# Editing a nanobody against a DM2 domain-containing protein

The target is a DM2 domain-containing protein from Mesangiospermae, or possibly one domain of it: MLSSGSIKPAQKERKPKKEREASDESPRKGKRQKGSTGFLAPLQLSDALMKFIGTGETELPRSDVVKRIWDYIKENNLQDPADKRNIICDEKLKELFEVDYFTGFTVSKLLTAHFIKMK

The starting nanobody, numbered sequentially rather than by an antibody scheme: QVQLVESGGGLVQAGGSLRLSCAASGFTSSRNIRYWYRQAPGKEREWVAAILTNSSYIRYADSVKGRFTISRDNAKNTVYLQMNSLKPEDTAVYYCNVKLLTGAEAGYQYWGQGTQVTVSA

Every structure and outcome here comes from comparing computer predictions, and none is measured.

1. Is K99Q+A106T tighter, looser or the same? In the binder's CDR3 loop, K99 hydrogen-bonds to the backbone of target N76 and N77, while A106 has no lasting contact. The prediction is tighter, so this becomes the parent sequence, the base for further edits. Q99 keeps the bond to N77, T106 gains one to target D90, and contacts appear with target A10, E13 and R14. Threonine's hydroxyl plausibly suits the acidic D90, though this step cannot separate the edits.

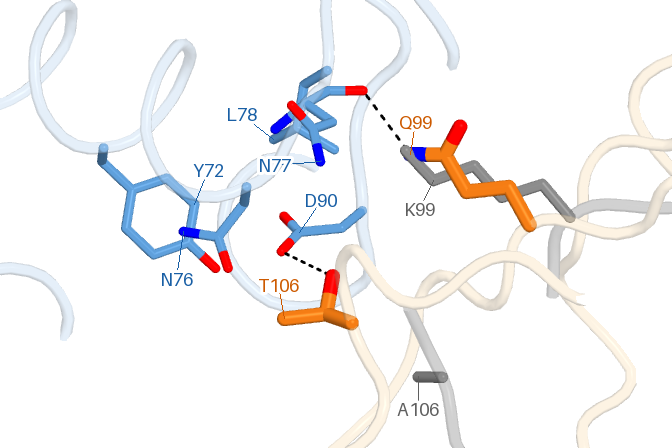
K99Q+A106T near target N76, N77 and D90, with old side chains gray, new ones orange and target residues blue. Here and below, any dashes link polar atoms that lie close in one sampled model; a bond that most other predictions lack is treated as absent in the text.

2. Does T102L+T106K improve on the parent sequence? T102 rests against target E91, and T106 hydrogen-bonds to target D90. No, predicted binding declines sharply. The binder can no longer be placed reliably. Both edits remove a small hydroxyl-bearing side chain beside an acidic residue, and lysine's positive charge apparently does not compensate.

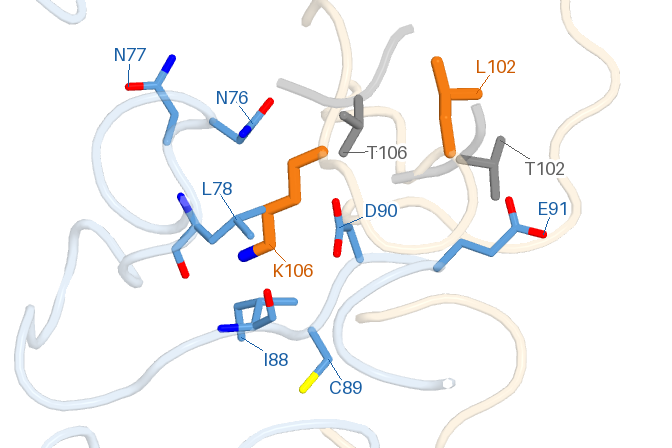
T102L+T106K, laid onto the parent's pose, near target D90 and E91.

3. If G107T+Y108H were made, would binding suffer? G107 grazes target R14, N76 and N77, and Y108 lies against target K12 and R14. No, it is predicted to hold about steady, and the parent sequence stays. The binder shifts, T107 meets N76, and H108 has no stable partner. Contacts with target A10, K12 and E13 also go, suggesting that this stretch contributes little.

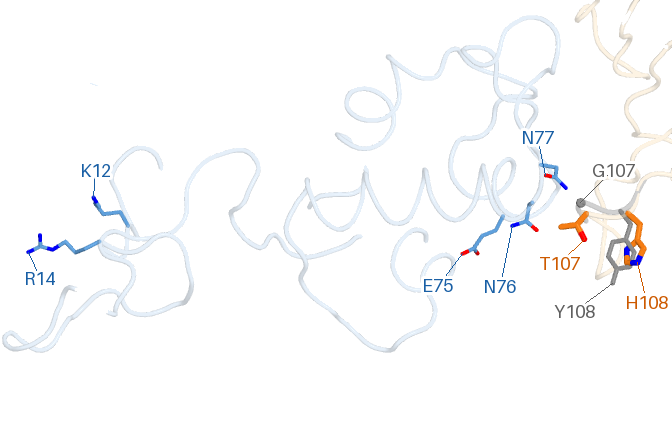
G107T+Y108H with target K12, R14, N76 and N77.

4. Can I make Y57Q+Y108D without losing binding? Y57, in CDR2, hydrogen-bonds to target D80 and sits against D80, I88 and Y101, while Y108 touches target K12 and R14. No, binding is expected to drop steeply. No dependable pose emerges. Since the previous step replaces Y108 at little cost, suspicion falls on the lost ring at 57, although a new negative charge at 108 could also hurt.

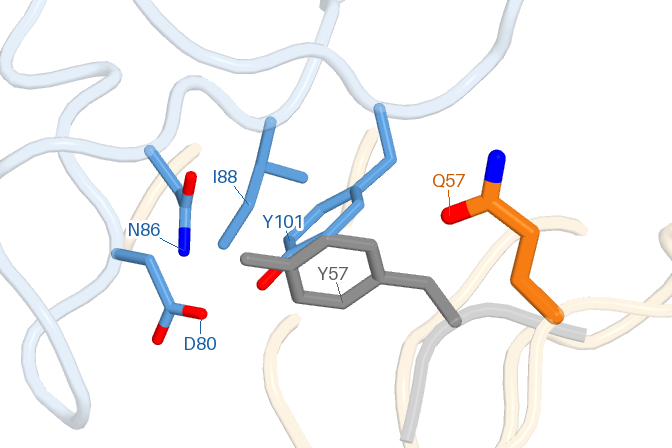
Y57Q with target D80, N86, I88 and Y101.

5. Would the binder hold on more firmly with Y57W+T106V? Y57 spans target D80, I88 and Y101, and T106 bonds to target D90. No, it is predicted to hold far less firmly. The modelled complex becomes uncertain. Tryptophan is still aromatic and valine is shaped like threonine, but each lacks the original hydroxyl, which may be what these aspartates need.

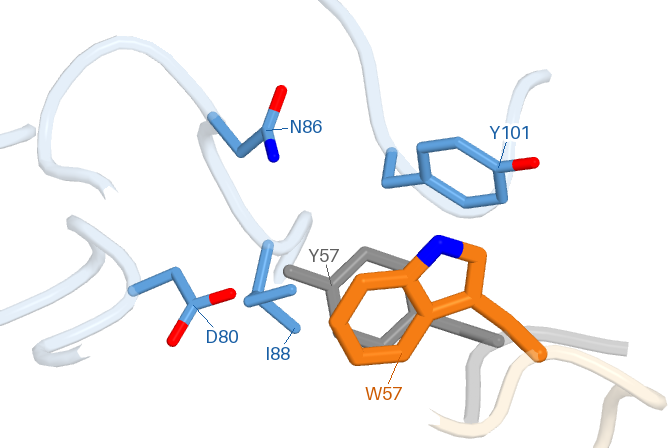
Y57W, overlaid on the parent's pose, beside target D80, I88 and Y101.

6. What is the verdict on L101V: tighter, looser or the same? L101, in CDR3, leans on target D90 and pairs backbone to backbone with target E91. Looser, by the prediction. V101 keeps both interactions, but the bond from binder T106 to D90 disappears. The longer leucine may help hold the loop where that bond can form.

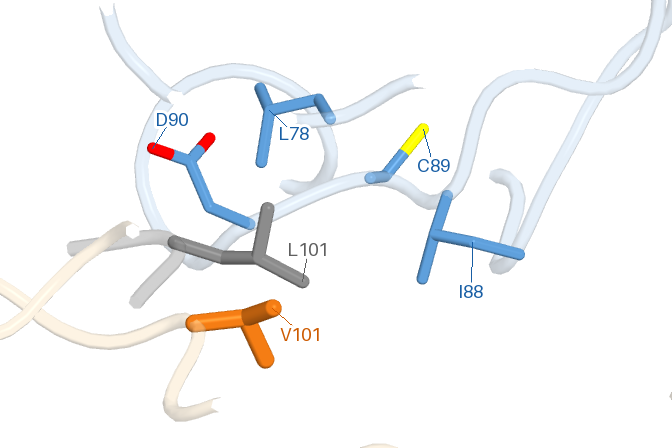
L101V among target L78, I88, C89 and D90.

7. Does Y35R+Y108L bind better than the parent sequence? Y35, in CDR1, touches target P81, and Y108 rests on target K12 and R14. Yes, predicted binding improves greatly, and both edits carry forward. R35 still touches P81 and adds a salt bridge to target D80, while L108 makes no persistent contact. Arginine offers a long stem for packing and a positive tip for the aspartate, so it is the likelier contributor, but neither edit is tested alone.

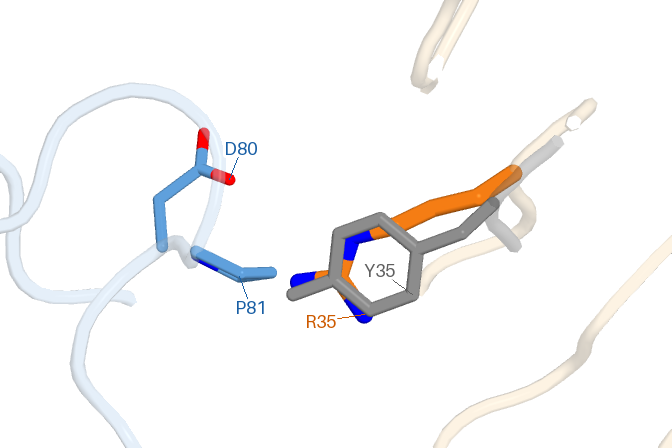
Y35R beside target D80 and P81.

8. Would binding suffer under R31H+Y57R? R31, in CDR1, forms a salt bridge with target D100, bonds to the backbone of C89 and D100, and lies against the like-charged K94. Y57 bonds to target D80 and covers N86, I88 and Y101. Yes, modelled binding suffers badly. No trustworthy pose remains. Histidine, shorter and mostly neutral, probably cannot reproduce arginine's network, and losing the ring at 57 may add to the damage.

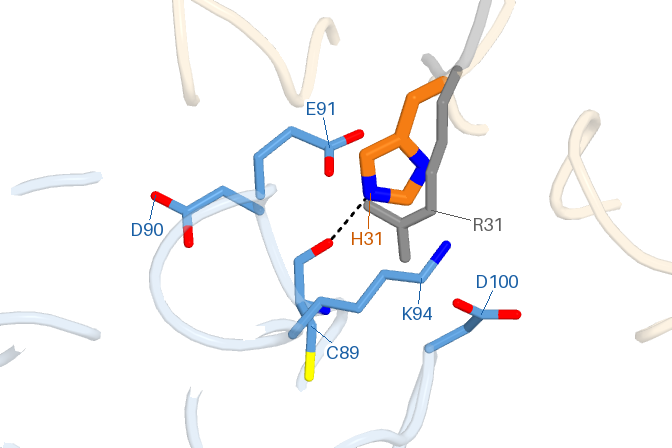
R31H with target C89, K94 and D100.

9. Can I introduce G107S and keep the binding? G107 only brushes target N76 and N77. No, binding is expected to drop. S107 settles against N76 and binder T106 gains a bond to it, but binder R31 and L101 lose their respective contacts with target K94 and I88. The trade may be unfavorable, though the contacts do not explain why the larger threonine is tolerated in the different background of step 3.

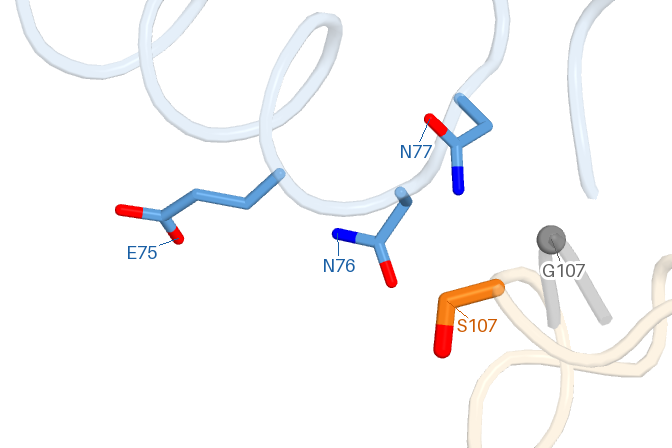
G107S near target E75, N76 and N77.

10. Would T106A give a firmer hold? T106 nestles against target N76 and D90 and hydrogen-bonds to the latter. No, the computed hold is much weaker. A106 has no stable contact, the binder moves, and the salt bridge from binder R35 to target D80 breaks. This reversal isolates an edit from step 1 and suggests that the threonine helps set the position of the whole binder.

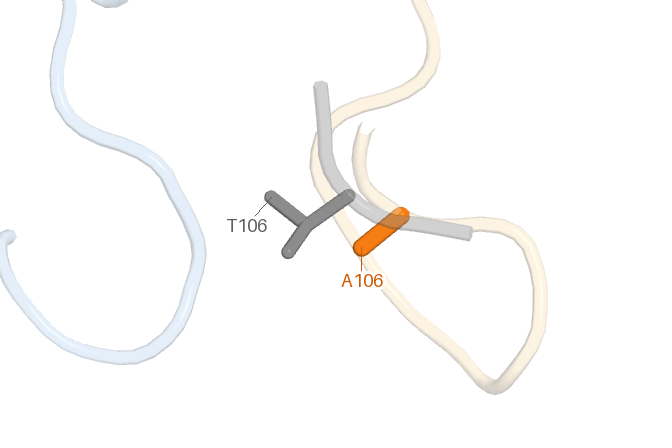
T106A, with the old binder laid onto the new pose and no target residue near enough to draw.

11. Is Q109I tighter, looser or unchanged? Q109, in CDR3, has no regular partner on the target. Predicted binding is about the same, and the edit is not kept. I109 just reaches target N77, and a few contacts elsewhere rearrange. A hydrophobic side chain seems to find little to bury at this edge.

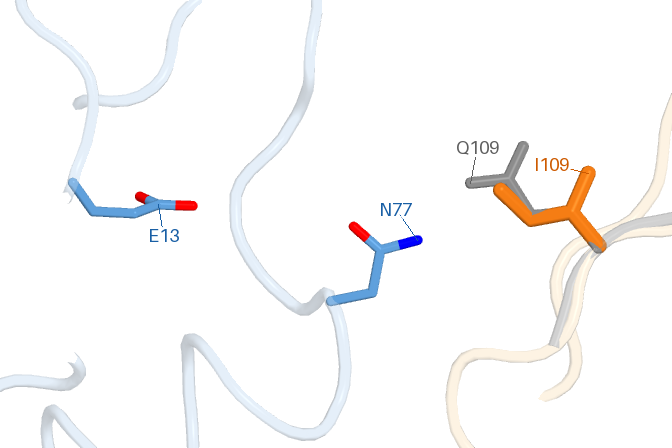
Q109I with target E13 and N77.

12. Is binding improved by T106Q+L108I? T106 touches target N76 and bonds to D90, while L108 has no consistent contact. No, it declines steeply in the prediction. Q106 still bonds to D90 and also reaches target E91, but the pose changes, and binder L52 and S55 leave target D100. The longer glutamine may keep its bond only by displacing the binder, though a role for I108 cannot be excluded.

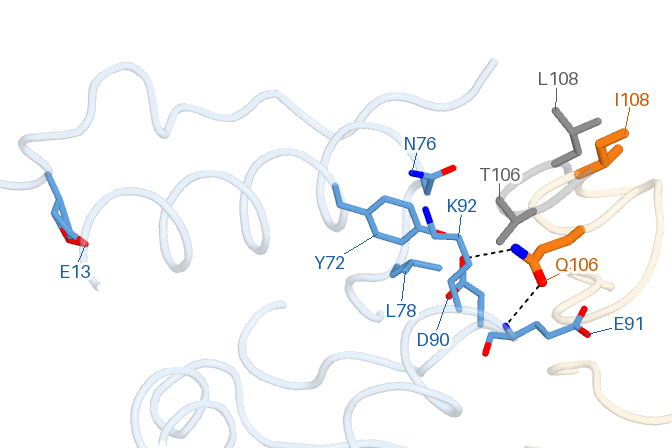
T106Q+L108I with target N76, D90 and E91.

13. If L52Q were made, would binding suffer? L52, in CDR2, sits against target I88 and D100. Yes, predicted binding suffers greatly. Q52 still meets I88, but the binder shifts, its R31 loses the bond to the D100 backbone, and its T102 leaves target E91. Leucine's compact, nonpolar shape probably helps seat the surrounding loops.

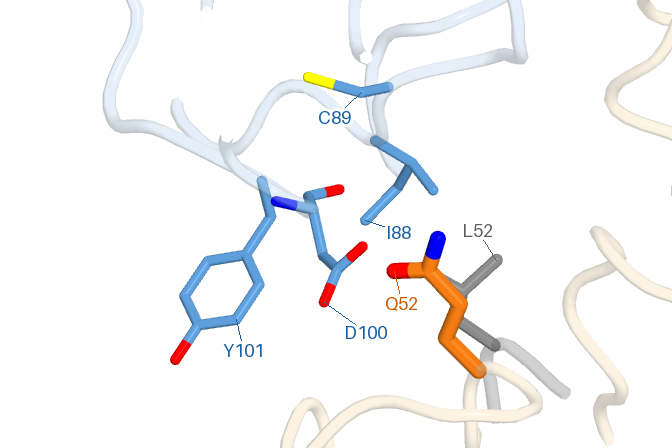
L52Q beside target I88, C89, D100 and Y101.

14. Can I make L101R+Y110R at no cost to binding? L101 contacts target I88 and D90 and pairs with the E91 backbone, while Y110 has no lasting contact. No, a large drop is expected. The prediction settles on no convincing arrangement. Arginine may fit poorly where leucine meets I88, despite the nearby acids, but either edit could be responsible.

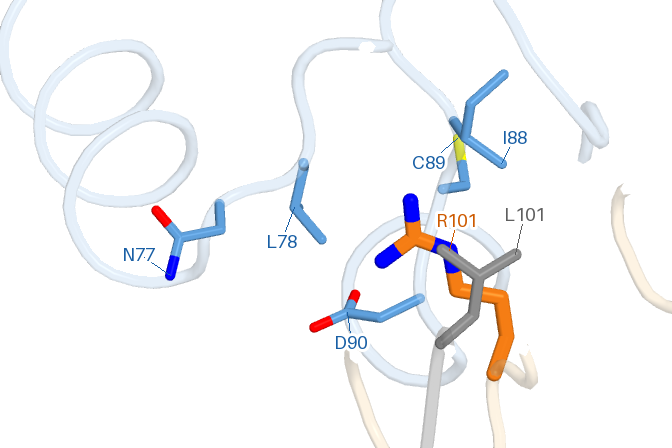
L101R among target L78, I88 and D90.

15. With Y57I+T106M, would the binder grip more firmly? Y57 bonds to target D80 and lies over N86, I88 and Y101, while T106 engages target N76 and D90. No, the modelled grip is far weaker. The binder's placement is again uncertain. As in step 5, both hydroxyls go, and hydrophobic bulk appears to be a poor substitute.

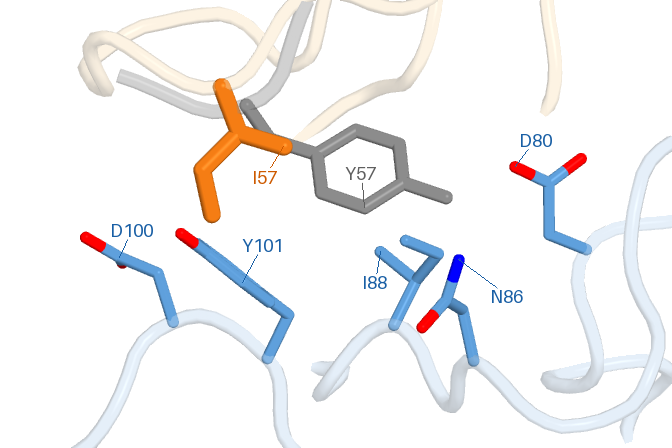
Y57I, superimposed on the parent's pose, near target D80, N86, I88 and Y101.

16. Does L52F+L108P come out tighter, looser or the same? L52 touches target I88 and D100, and L108 has no steady partner. Much looser, according to the prediction. There is no reliable pose to inspect. Phenylalanine could crowd the space at 52, while proline could distort the CDR3 backbone even without touching the target.

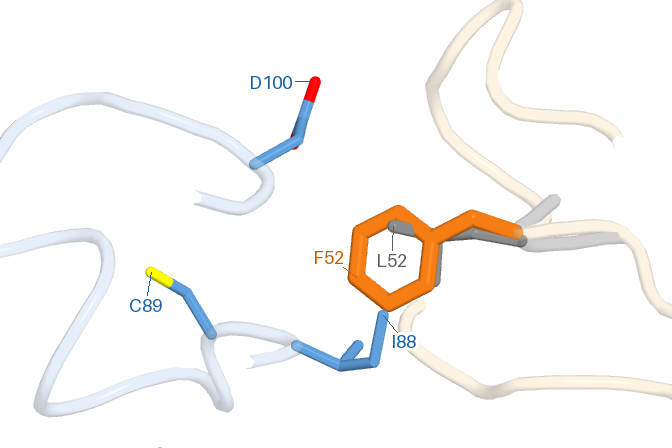
L52F, placed on the parent's pose, beside target I88, C89 and D100.

17. Does R34M improve on the parent sequence? R34, in CDR1, makes no sustained contact with the target. Yes, predicted binding improves, and the edit is kept. M34 makes none either, but the pose adjusts: binder N54 and S56 gain hydrogen bonds to target D100, and binder R31 rests on target D90 instead of K94. Binder L52 leaves target I88, and binder S55 leaves D100. The effect looks indirect, perhaps through the way the loops are supported.

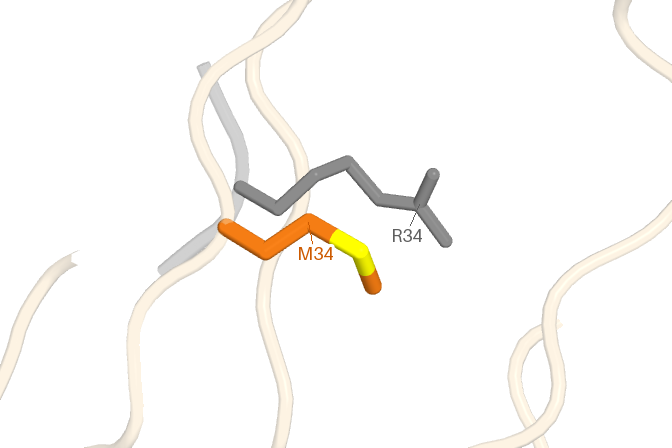
R34M, with no target residue close enough to show.

18. Would L52K+L108S make binding suffer? L52 now rests on target D100, and L108 on target Q11. Yes, computed binding suffers heavily. S108 only skims target K12. In a shifted pose, K52 forms a salt bridge with D100 and bonds to the backbone of target C89 and D100, while binder R31 loses those same backbone bonds. Lysine seems to compete with R31 for a site that is already filled, though S108 may share the blame.

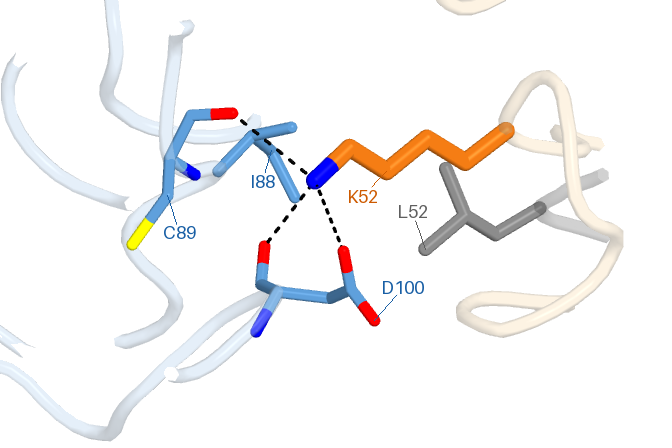
L52K with target I88, C89 and D100.

The best design overall comes from step 17 and carries R34M+Y35R+K99Q+A106T+Y108L. It is predicted to bind far better than the start, with a confidently modelled interface.

Its sequence is: QVQLVESGGGLVQAGGSLRLSCAASGFTSSRNIMRWYRQAPGKEREWVAAILTNSSYIRYADSVKGRFTISRDNAKNTVYLQMNSLKPEDTAVYYCNVQLLTGAETGLQYWGQGTQVTVSA

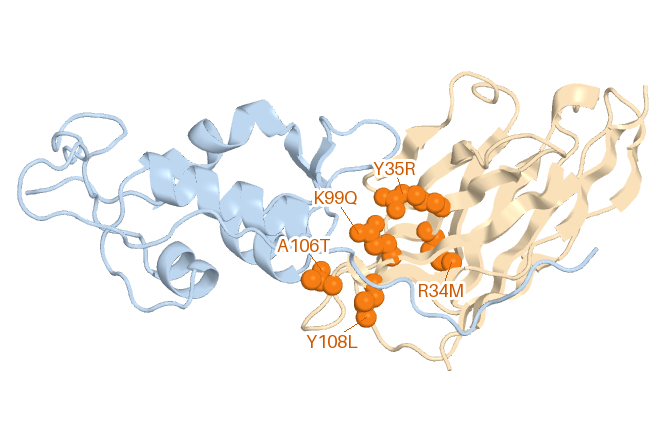
The final complex, with the target pale blue, the binder pale orange and side chains that differ from the start shown as orange spheres.

The predictions favor a binder that gives target D80, D90 and D100 well-placed polar partners. For D80, these are arginine at binder position 35 and tyrosine at 57, whose ring also covers target N86, I88 and Y101. For D90, it is threonine at 106, short and able to hydrogen-bond. For D100, it is arginine at 31, supported by binder N54 and S56. The case for T106 is the most direct, since 31, 35 and 57 change only alongside other edits.

Around these anchors, the predictions favor leucine at binder positions 52 and 101, methionine over arginine at 34, and glycine over serine at 107. Binder I33 and W47, both untested, supply nonpolar contact with target I88 and A82 respectively, and binder Q99 bonds to the target N77 backbone. Positions 108 and 109 appear to tolerate some variation.

The changes to avoid are those that strip the hydroxyls from 57 and 106, lengthen 106, or replace the leucines at 52 and 101. Nor is adding positive charge near an acidic residue enough: in these models, a new contact seems to pay only when the existing anchors stay in place.